# Mutating a minibinder against a DUF7508 domain-containing protein

The target was a DUF7508 domain-containing protein from Alphaproteobacteria.

Target sequence: MSGLGIREAWRPFNQEAISELSAVLGVYEIGNSTGETLRIGYAGGRSLFGLRSELVDLLNASVPDGCCFRVECNMQYMSRWKELLMDHVARHGSIPPLNPPEDATNIGQLGQRVRGEQL

Starting binder sequence: MKKFWRLYNYDEEEGETYILKDFKSKSSVKRFFKKEGFSVTEKDGVLIIYNPDMKNIWATAERIEEN

Here is the predicted structure of the unmutated complex.
């Protein structure tokens, strides 16, 4: 998958891998065992320790076994998150299945079109 | 009267200041962040939490007194 997506390789979604993350702001993806995206999220100014604490919280919630994750440090995480989410919708017709349903409303409220489709 | 330390983060992306957490003491703020590898210094009665990974001020904490 090329274009606008996160460039980092997938890592196993477990406590050990998450503990290696730095406390940075940015965006993340959760994927299943075949690399299909299940969730696109972010860590912003409300996070005590950025991506690390956000992913720890998510791991402790209901996530299927065998998932993977990848991250991108990005100080403009909100704009990047919306870009990734809009790109996903453009390619698949819906937000990722594990995203909160309100995320679809939020990208619609922005009124912006995802430029990734216009390659 | 309550005396505690309040942790703030300024989110440049949203232009907002968030109250992240309250601590009972100055030393508990220092322990909480130093355990995670952050440095904590004090200037003019304010704790400054520096994030070495992002090379910036991550948060500040100050003493609050409320009735």
């Amino acid at each position: 998958m090329s274009g606008l997506g996160i460039r980092e390789a997938w890592r196993p979604f477990n406590q050990e891998a998450i503990s290696e993350l730095s406390a940075v702001l940015g965006v993340y993806e959760i994927g299943n065992s075949t690399g299909e995206t299940l969730r696109i999220g972010y860590a912003g100014g409300r996070s005590l320790f950025g991506l690390r604490s956000e992913l720890v919280d998510l791991l402790n919630a209901s996530v299927p076994d065998g998932c993977c994750f990848r991250v991108e440090c990005n100080m403009q995480y909100m704009s990047r998150w919306k870009e990734l989410l809009m790109d996903h919708v453009a390619r698949h017709g819906s937000i990722p299945p594990l995203n909160p349903p309100e995320d679809a409303t939020n990208i619609g409220q922005l009124g912006q079109r995802v430029r990734g489709e216009q390659l | 009267m309550k005396k505690f330390w309040r942790l703030y983060n300024y989110d440049e992306e949203e232009g907002e200041t968030y109250i992240l957490k309250d601590f009972k003491s100055k030393s508990s703020v220092k322990r909480f962040f130093k355990k995670e590898g952050f440095s904590v210094t004090e200037k003019d009665g304010v704790l400054i939490i520096y994030n070495p990974d992002m090379k910036n001020i991550w948060a500040t904490a100050e003493r609050i007194e409320e009735n």

All structures and outcomes here were computed rather than measured, so every effect on binding should be read as a prediction.

## 1. E36W

Predicted affinity fell with E36W, and the starting design remained the reference, the best design so far. In the binder's helix, E36 had rested against target F49 and formed a salt bridge with target R52. The mutant could not be placed reliably on the target. Tryptophan has no charge to pair with arginine, so loss of the salt bridge was a plausible cause, as was the added bulk.

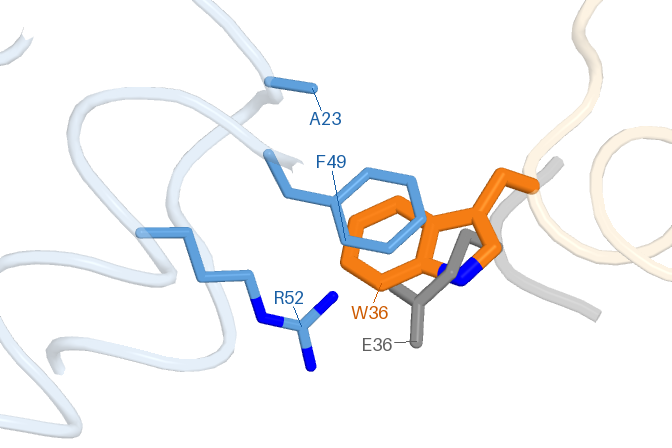
E36W with target A23, F49 and R52, showing the old side chain in gray, the new one in orange and target residues in blue. Only one of the repeated predictions is pictured each time, with dashes for its possible hydrogen bonds; the text counts only contacts that most of the models share.

## 2. Y18H/K21F

The double mutation Y18H/K21F was predicted to destabilize the complex and was dropped. On the binder's second strand, Y18 had lain against target G45 and R46, while K21 only grazed target L48. No trustworthy binding arrangement emerged. The smaller histidine ring may have covered the target loop less well, but the two mutations were not tested separately.

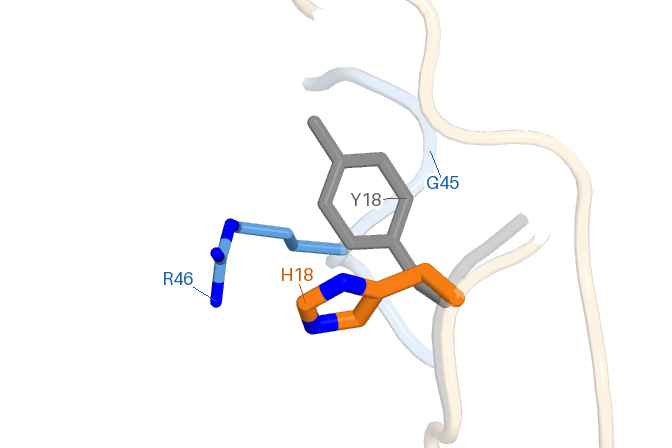
Y18H with target G45 and R46, the mutant overlaid on the earlier design's pose.

## 3. W58L

W58L was expected to hurt binding, so tryptophan stayed. From the binder's fifth strand, W58 had contacted target L25, L48, F49 and G50 and hydrogen-bonded to the backbone of target L48. The mutant's placement was uncertain. Leucine is also hydrophobic, but it lacks the broad ring and the side-chain hydrogen-bond donor that probably suited tryptophan to this site.

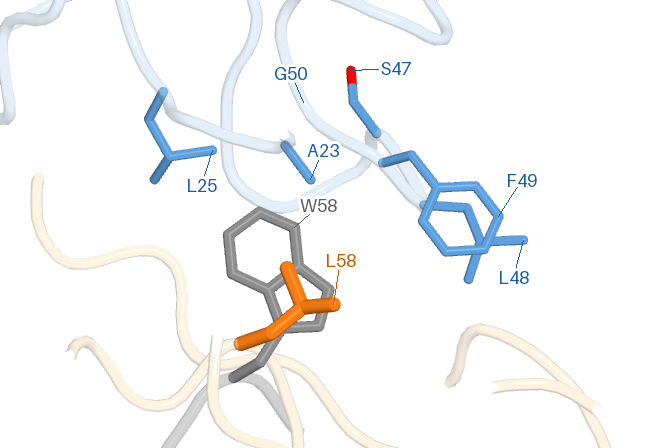
W58L among target A23, L25, S47, L48, F49 and G50.

## 4. D53S

D53S was predicted to be harmless but brought no clear gain, and the reference stood. Binder loop residue D53 had touched target S22 and hydrogen-bonded to the backbone of target A23. Serine only brushed target S22 and V24. The hydrogen bond apparently had little net value, as can happen when a polar group is equally well served by water.

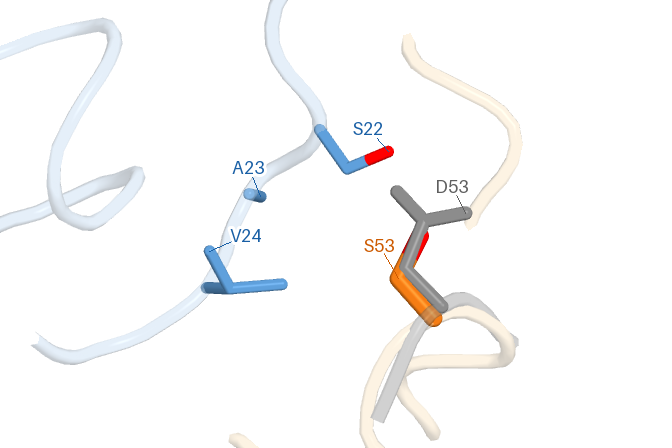
D53S beside target S22, A23 and V24.

## 5. D53I

With D53I, predicted affinity rose, and the mutant became the reference. Like serine, isoleucine gave up the bond to target A23 and made only glancing contact with target S22 and V24. Binder W58 meanwhile gained packing against target V24 and lost its packing against target L48.

Removing the charge could hardly be the whole explanation, since serine had done that too. Isoleucine may have changed how the loop and nearby W58 settled, but its own contacts did not explain the gain.

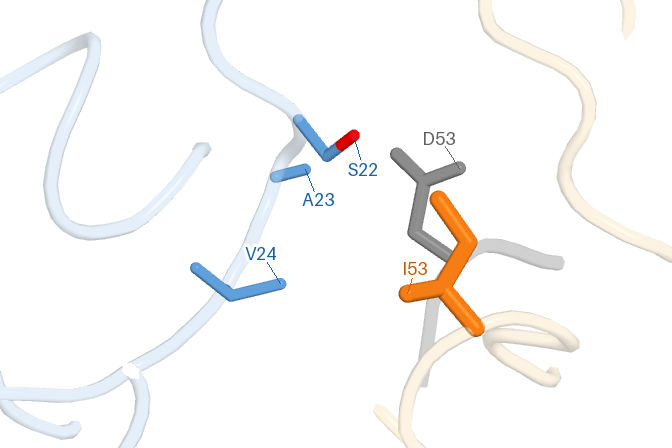
D53I beside target S22, A23 and V24.

## 6. N9S

N9S was predicted to stabilize the complex and was carried forward. On the binder's first strand, N9 had simply rested against target G45, whereas serine hydrogen-bonded to that residue's backbone. Glycine leaves its backbone unusually accessible, and the short serine side chain seemed to place a hydroxyl at a suitable distance.

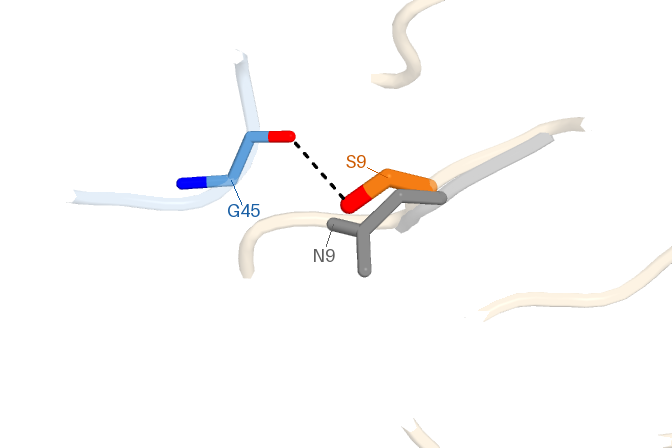
N9S next to target G45.

## 7. A61E

Predicted affinity fell sharply with A61E, which was discarded. A61, on the binder's fifth strand, had no persistent contact with the target, and the mutant gave no dependable model of the complex. Contacts therefore offered no explanation. One possibility was that a longer, charged side chain disturbed the binder's own fold.

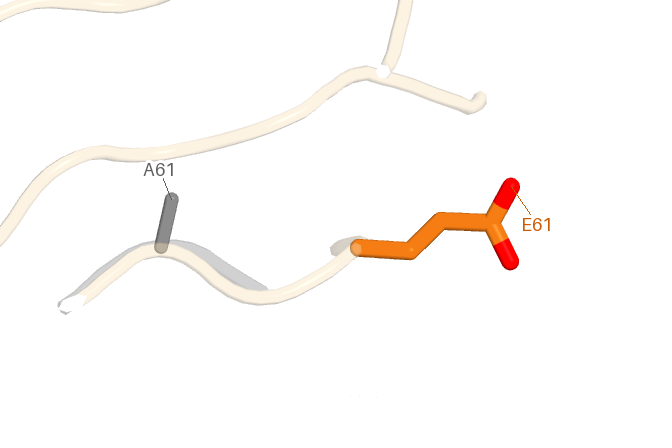
A61E overlaid on the earlier design's pose, with no target residue near enough to draw.

## 8. L20I

L20I was predicted to be harmful, and the reference kept leucine. At this position on the binder's second strand, both side chains lay against target R46 and L48, so the contact partners did not account for the difference. Isoleucine branches closer to the backbone, and its shape may have fitted less well despite the same size and similar hydrophobicity.

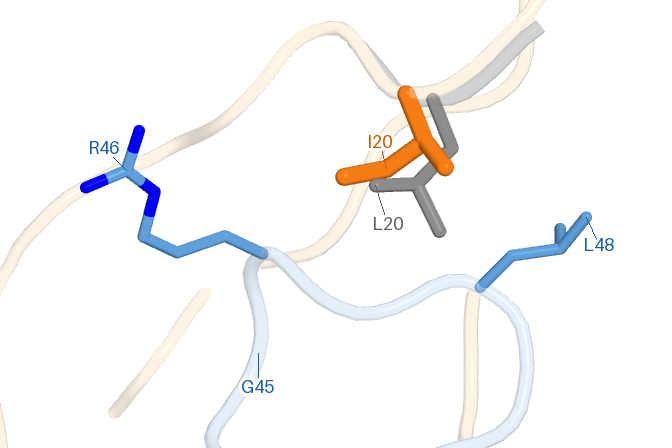
L20I with target G45, R46 and L48.

## 9. L7V/N56I

Together, L7V/N56I were expected to help, and both entered the reference. On the binder's first strand, L7 had skimmed target L48, while valine made no lasting contact. On the fifth strand, isoleucine lay against target M75, as asparagine had. Binder F33 also gained contact with target L48.

A hydrophobic side chain is a natural neighbor for methionine, which offered one reading of the gain. Neither mutation was tested alone, however, so the credit belonged to the pair.

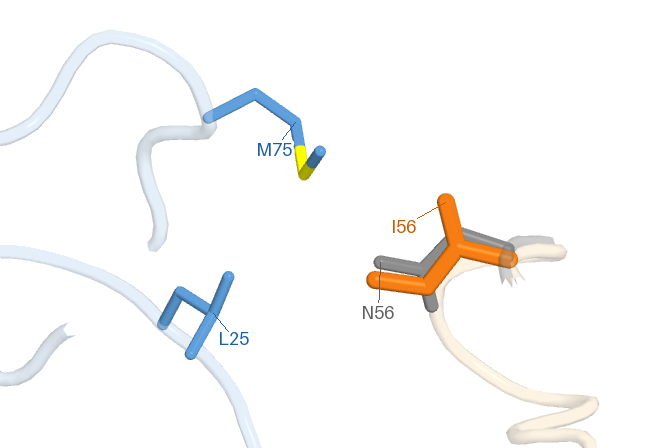
N56I near target L25 and M75.

## 10. N51S

N51S raised predicted affinity and was retained. N51, on the binder's fourth strand, had hydrogen-bonded to the backbone of target A23, which serine scarcely reached. Elsewhere, binder E14 gained a hydrogen bond to target Y42. The local contacts did not explain the improvement, though a smaller residue may have let the binder settle differently. As at binder position 53, a bond to target A23 proved dispensable in the models.

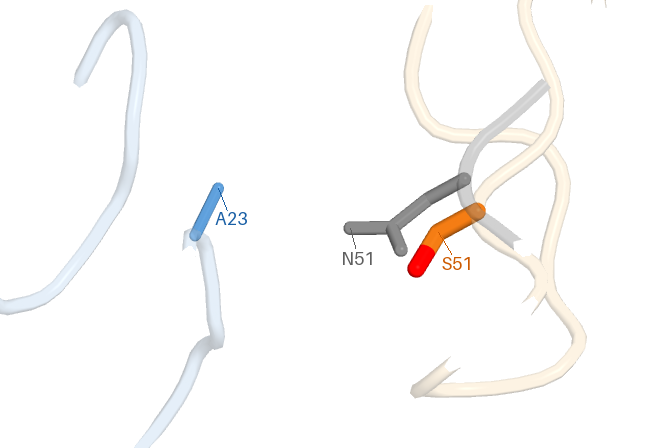
N51S next to target A23.

## 11. Y18D/S51Y

Y18D/S51Y was predicted to destabilize the complex severely, and neither mutation was kept. Binder Y18 had covered target G45 and R46, and binder S51 had lightly touched target A23. The mutant's binding mode could not be established. Aspartate removed an aromatic surface, while tyrosine may have crowded a site that had favored a small residue. Either or both could have been responsible.

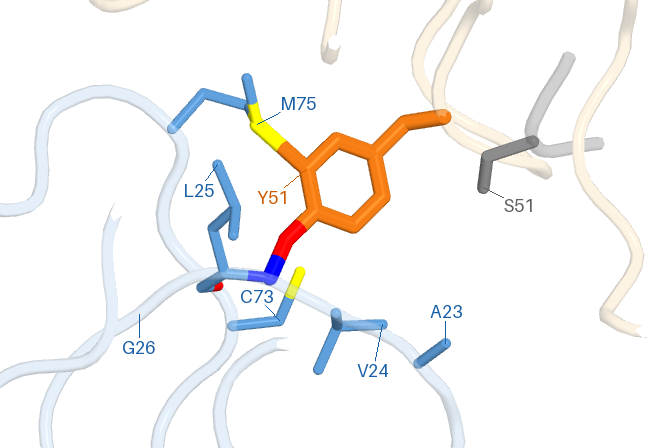
S51Y with target A23, V24, L25, G26, C73 and M75.

## 12. S9I

A large fall in predicted affinity followed S9I, leaving the reference unchanged. Isoleucine touched target G45 but lost serine's hydrogen bond to its backbone. Binder D11 also lost its bond to that backbone, and binder E14 lost both its bond to target Y42 and its contact with target M78. A branched, nonpolar side chain here appeared to upset the surrounding polar network.

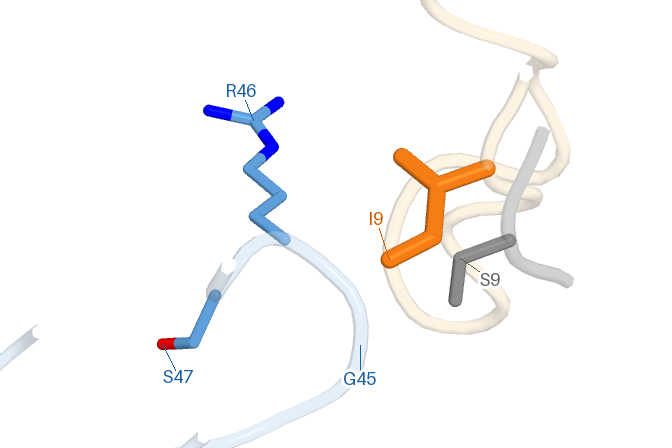
S9I beside target G45, R46 and S47.

## 13. F33I/F38L

F33I/F38L was expected to hurt binding badly and was set aside. F33, in the binder's helix, had pressed against target L48 and F49, and F38, in the following loop, against target A23 and F49. Neither replacement held a steady contact. Hydrophobic character alone seemed insufficient around target F49, where the reach and flat faces of the rings probably mattered.

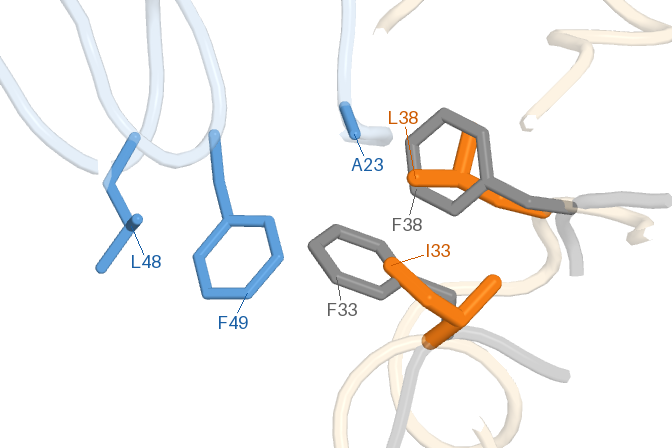
F33I/F38L with target A23, L48 and F49.

## 14. F33V

On its own, F33V was predicted to be very harmful, so phenylalanine stayed. Valine failed to maintain the contacts with target L48 and F49. Because binder F38 was still present, this mutant showed that shortening residue 33 was enough for a large predicted loss, probably by leaving a gap against the target's hydrophobic loop.

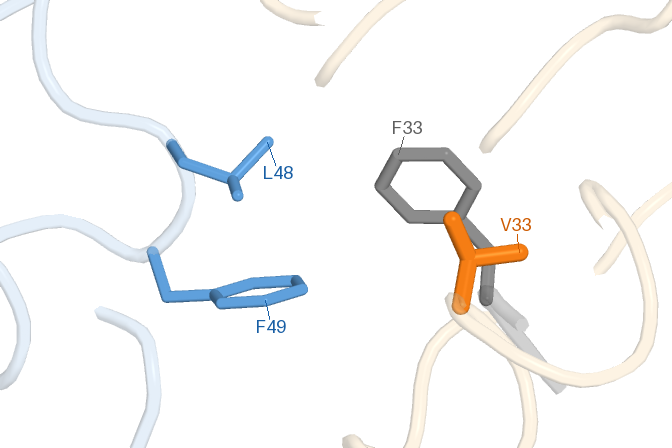
F33V with target L48 and F49.

## 15. S9Y

S9Y lowered predicted affinity and was not adopted. Tyrosine lay against target G45 and R46 in place of serine's hydrogen bond, and binder Y18 gained a bond to target R46. However, binder D11 lost its bond and packing with target G45, along with its bond to target Y77.

Both tyrosine and isoleucine had thus removed the serine bond and disturbed D11. The larger tyrosine did less predicted harm, perhaps because its new contacts partly compensated, so size alone did not set the penalty.

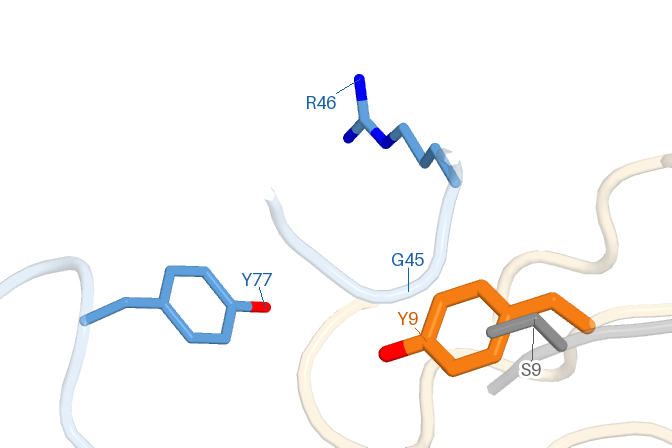
S9Y near target G45, R46 and Y77.

## 16. L20Q

L20Q was predicted to destabilize the complex, and leucine again remained. Glutamine kept contact with target L48 and exchanged leucine's packing against target R46 for hydrogen bonds to the backbone of target G45 and R46. Those bonds may not have repaid the cost of stripping water from an amide. Together with L20I, this suggested that the site favored both leucine's shape and its nonpolar surface.

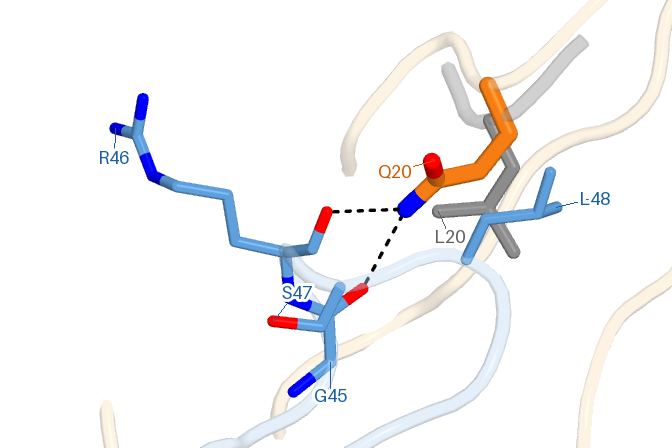
L20Q with target G45, R46, S47 and L48.

## 17. F38D

Predicted affinity fell steeply for F38D, which was rejected. The binder's phenylalanine had sat against target A23 and F49, and the mutant could not be positioned with any certainty. A short, charged aspartate would cover little of that nonpolar patch and be costly to bury there, which probably accounted for the loss.

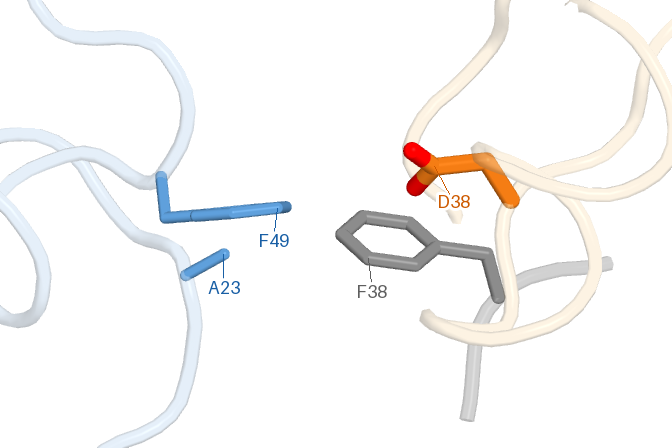
F38D beside target A23 and F49.

## 18. D11S/E13I

D11S/E13I was predicted to be helpful and became the reference. On the binder's first strand, serine preserved a hydrogen bond to target Y77 but gave up D11's bond and packing with target G45. In the adjoining loop, isoleucine kept E13's contacts with target Y77 and M78, though not with Q76. Binder E14 lost its bond to target Y42, bonded to the target G45 backbone and to Y77, and also packed against Y77.

Isoleucine plausibly suited the tyrosine and methionine surfaces, and removing neighboring negative charges may have freed E14 to take over part of D11's role. The separate contributions remained unknown.

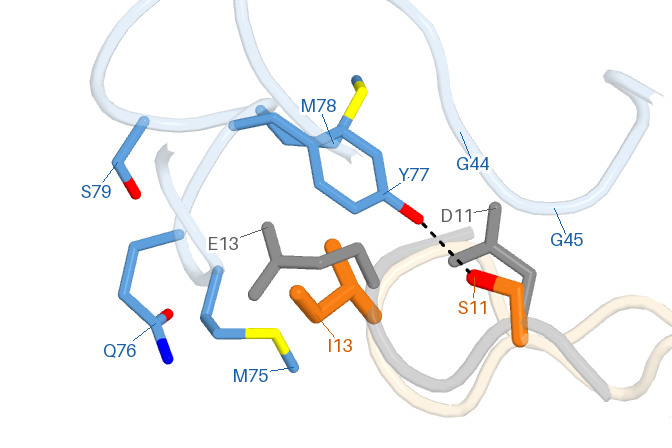
D11S/E13I with target G44, G45, M75, Q76, Y77, M78 and S79.

## The final design and what the predictions favored

The best design overall carried L7V/N9S/D11S/E13I/N51S/D53I/N56I. Its predicted affinity was far above that of the starting design, and its interface was modeled with confidence.

Final binder sequence: MKKFWRVYSYSEIEGETYILKDFKSKSSVKRFFKKEGFSVTEKDGVLIIYSPIMKIIWATAERIEEN

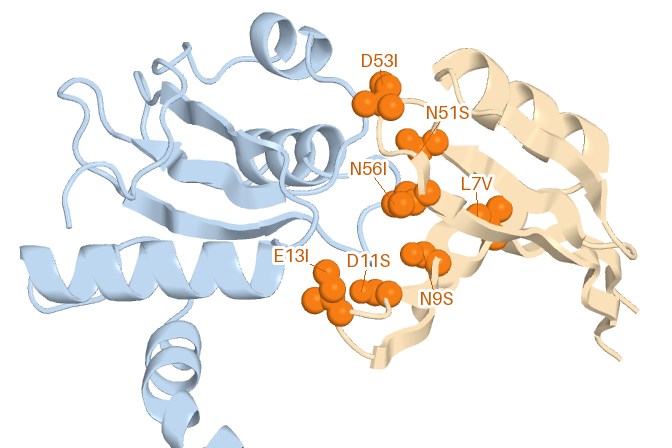
The whole final complex, with the target in pale blue, the binder in pale orange and side chains that differ from the start as orange spheres.

The predictions favored large hydrophobic side chains around target L48 and F49. Binder F33, F38 and W58 appeared to carry this region, joined by F32, which was never varied. Leucine was preferred at binder position 20, and glutamate at 36, where it paired with target R52. Binder Y18 covered target G45 and R46, although it was only ever replaced in double mutants.

Near target G45 and Y77, the favored arrangement was polar, with serines at binder positions 9 and 11 and hydrogen bonds from binder E14. Isoleucines at binder positions 13 and 56, each introduced as part of a pair, supplied nonpolar contact with target Y77 and M78 and with target M75, respectively. The unchanged binder M54 also met target M75, along with V24, L25 and C73. Near target A23, serine at binder position 51 and isoleucine at 53 were preferred to the original hydrogen-bonding residues.

The predictions argued against shrinking the binder's aromatic contact residues, putting a charge at 38 or glutamate at 61, trading E36 for tryptophan, or placing bulky side chains at 9. They also disfavored giving up leucine at 20, even in exchange for new hydrogen bonds.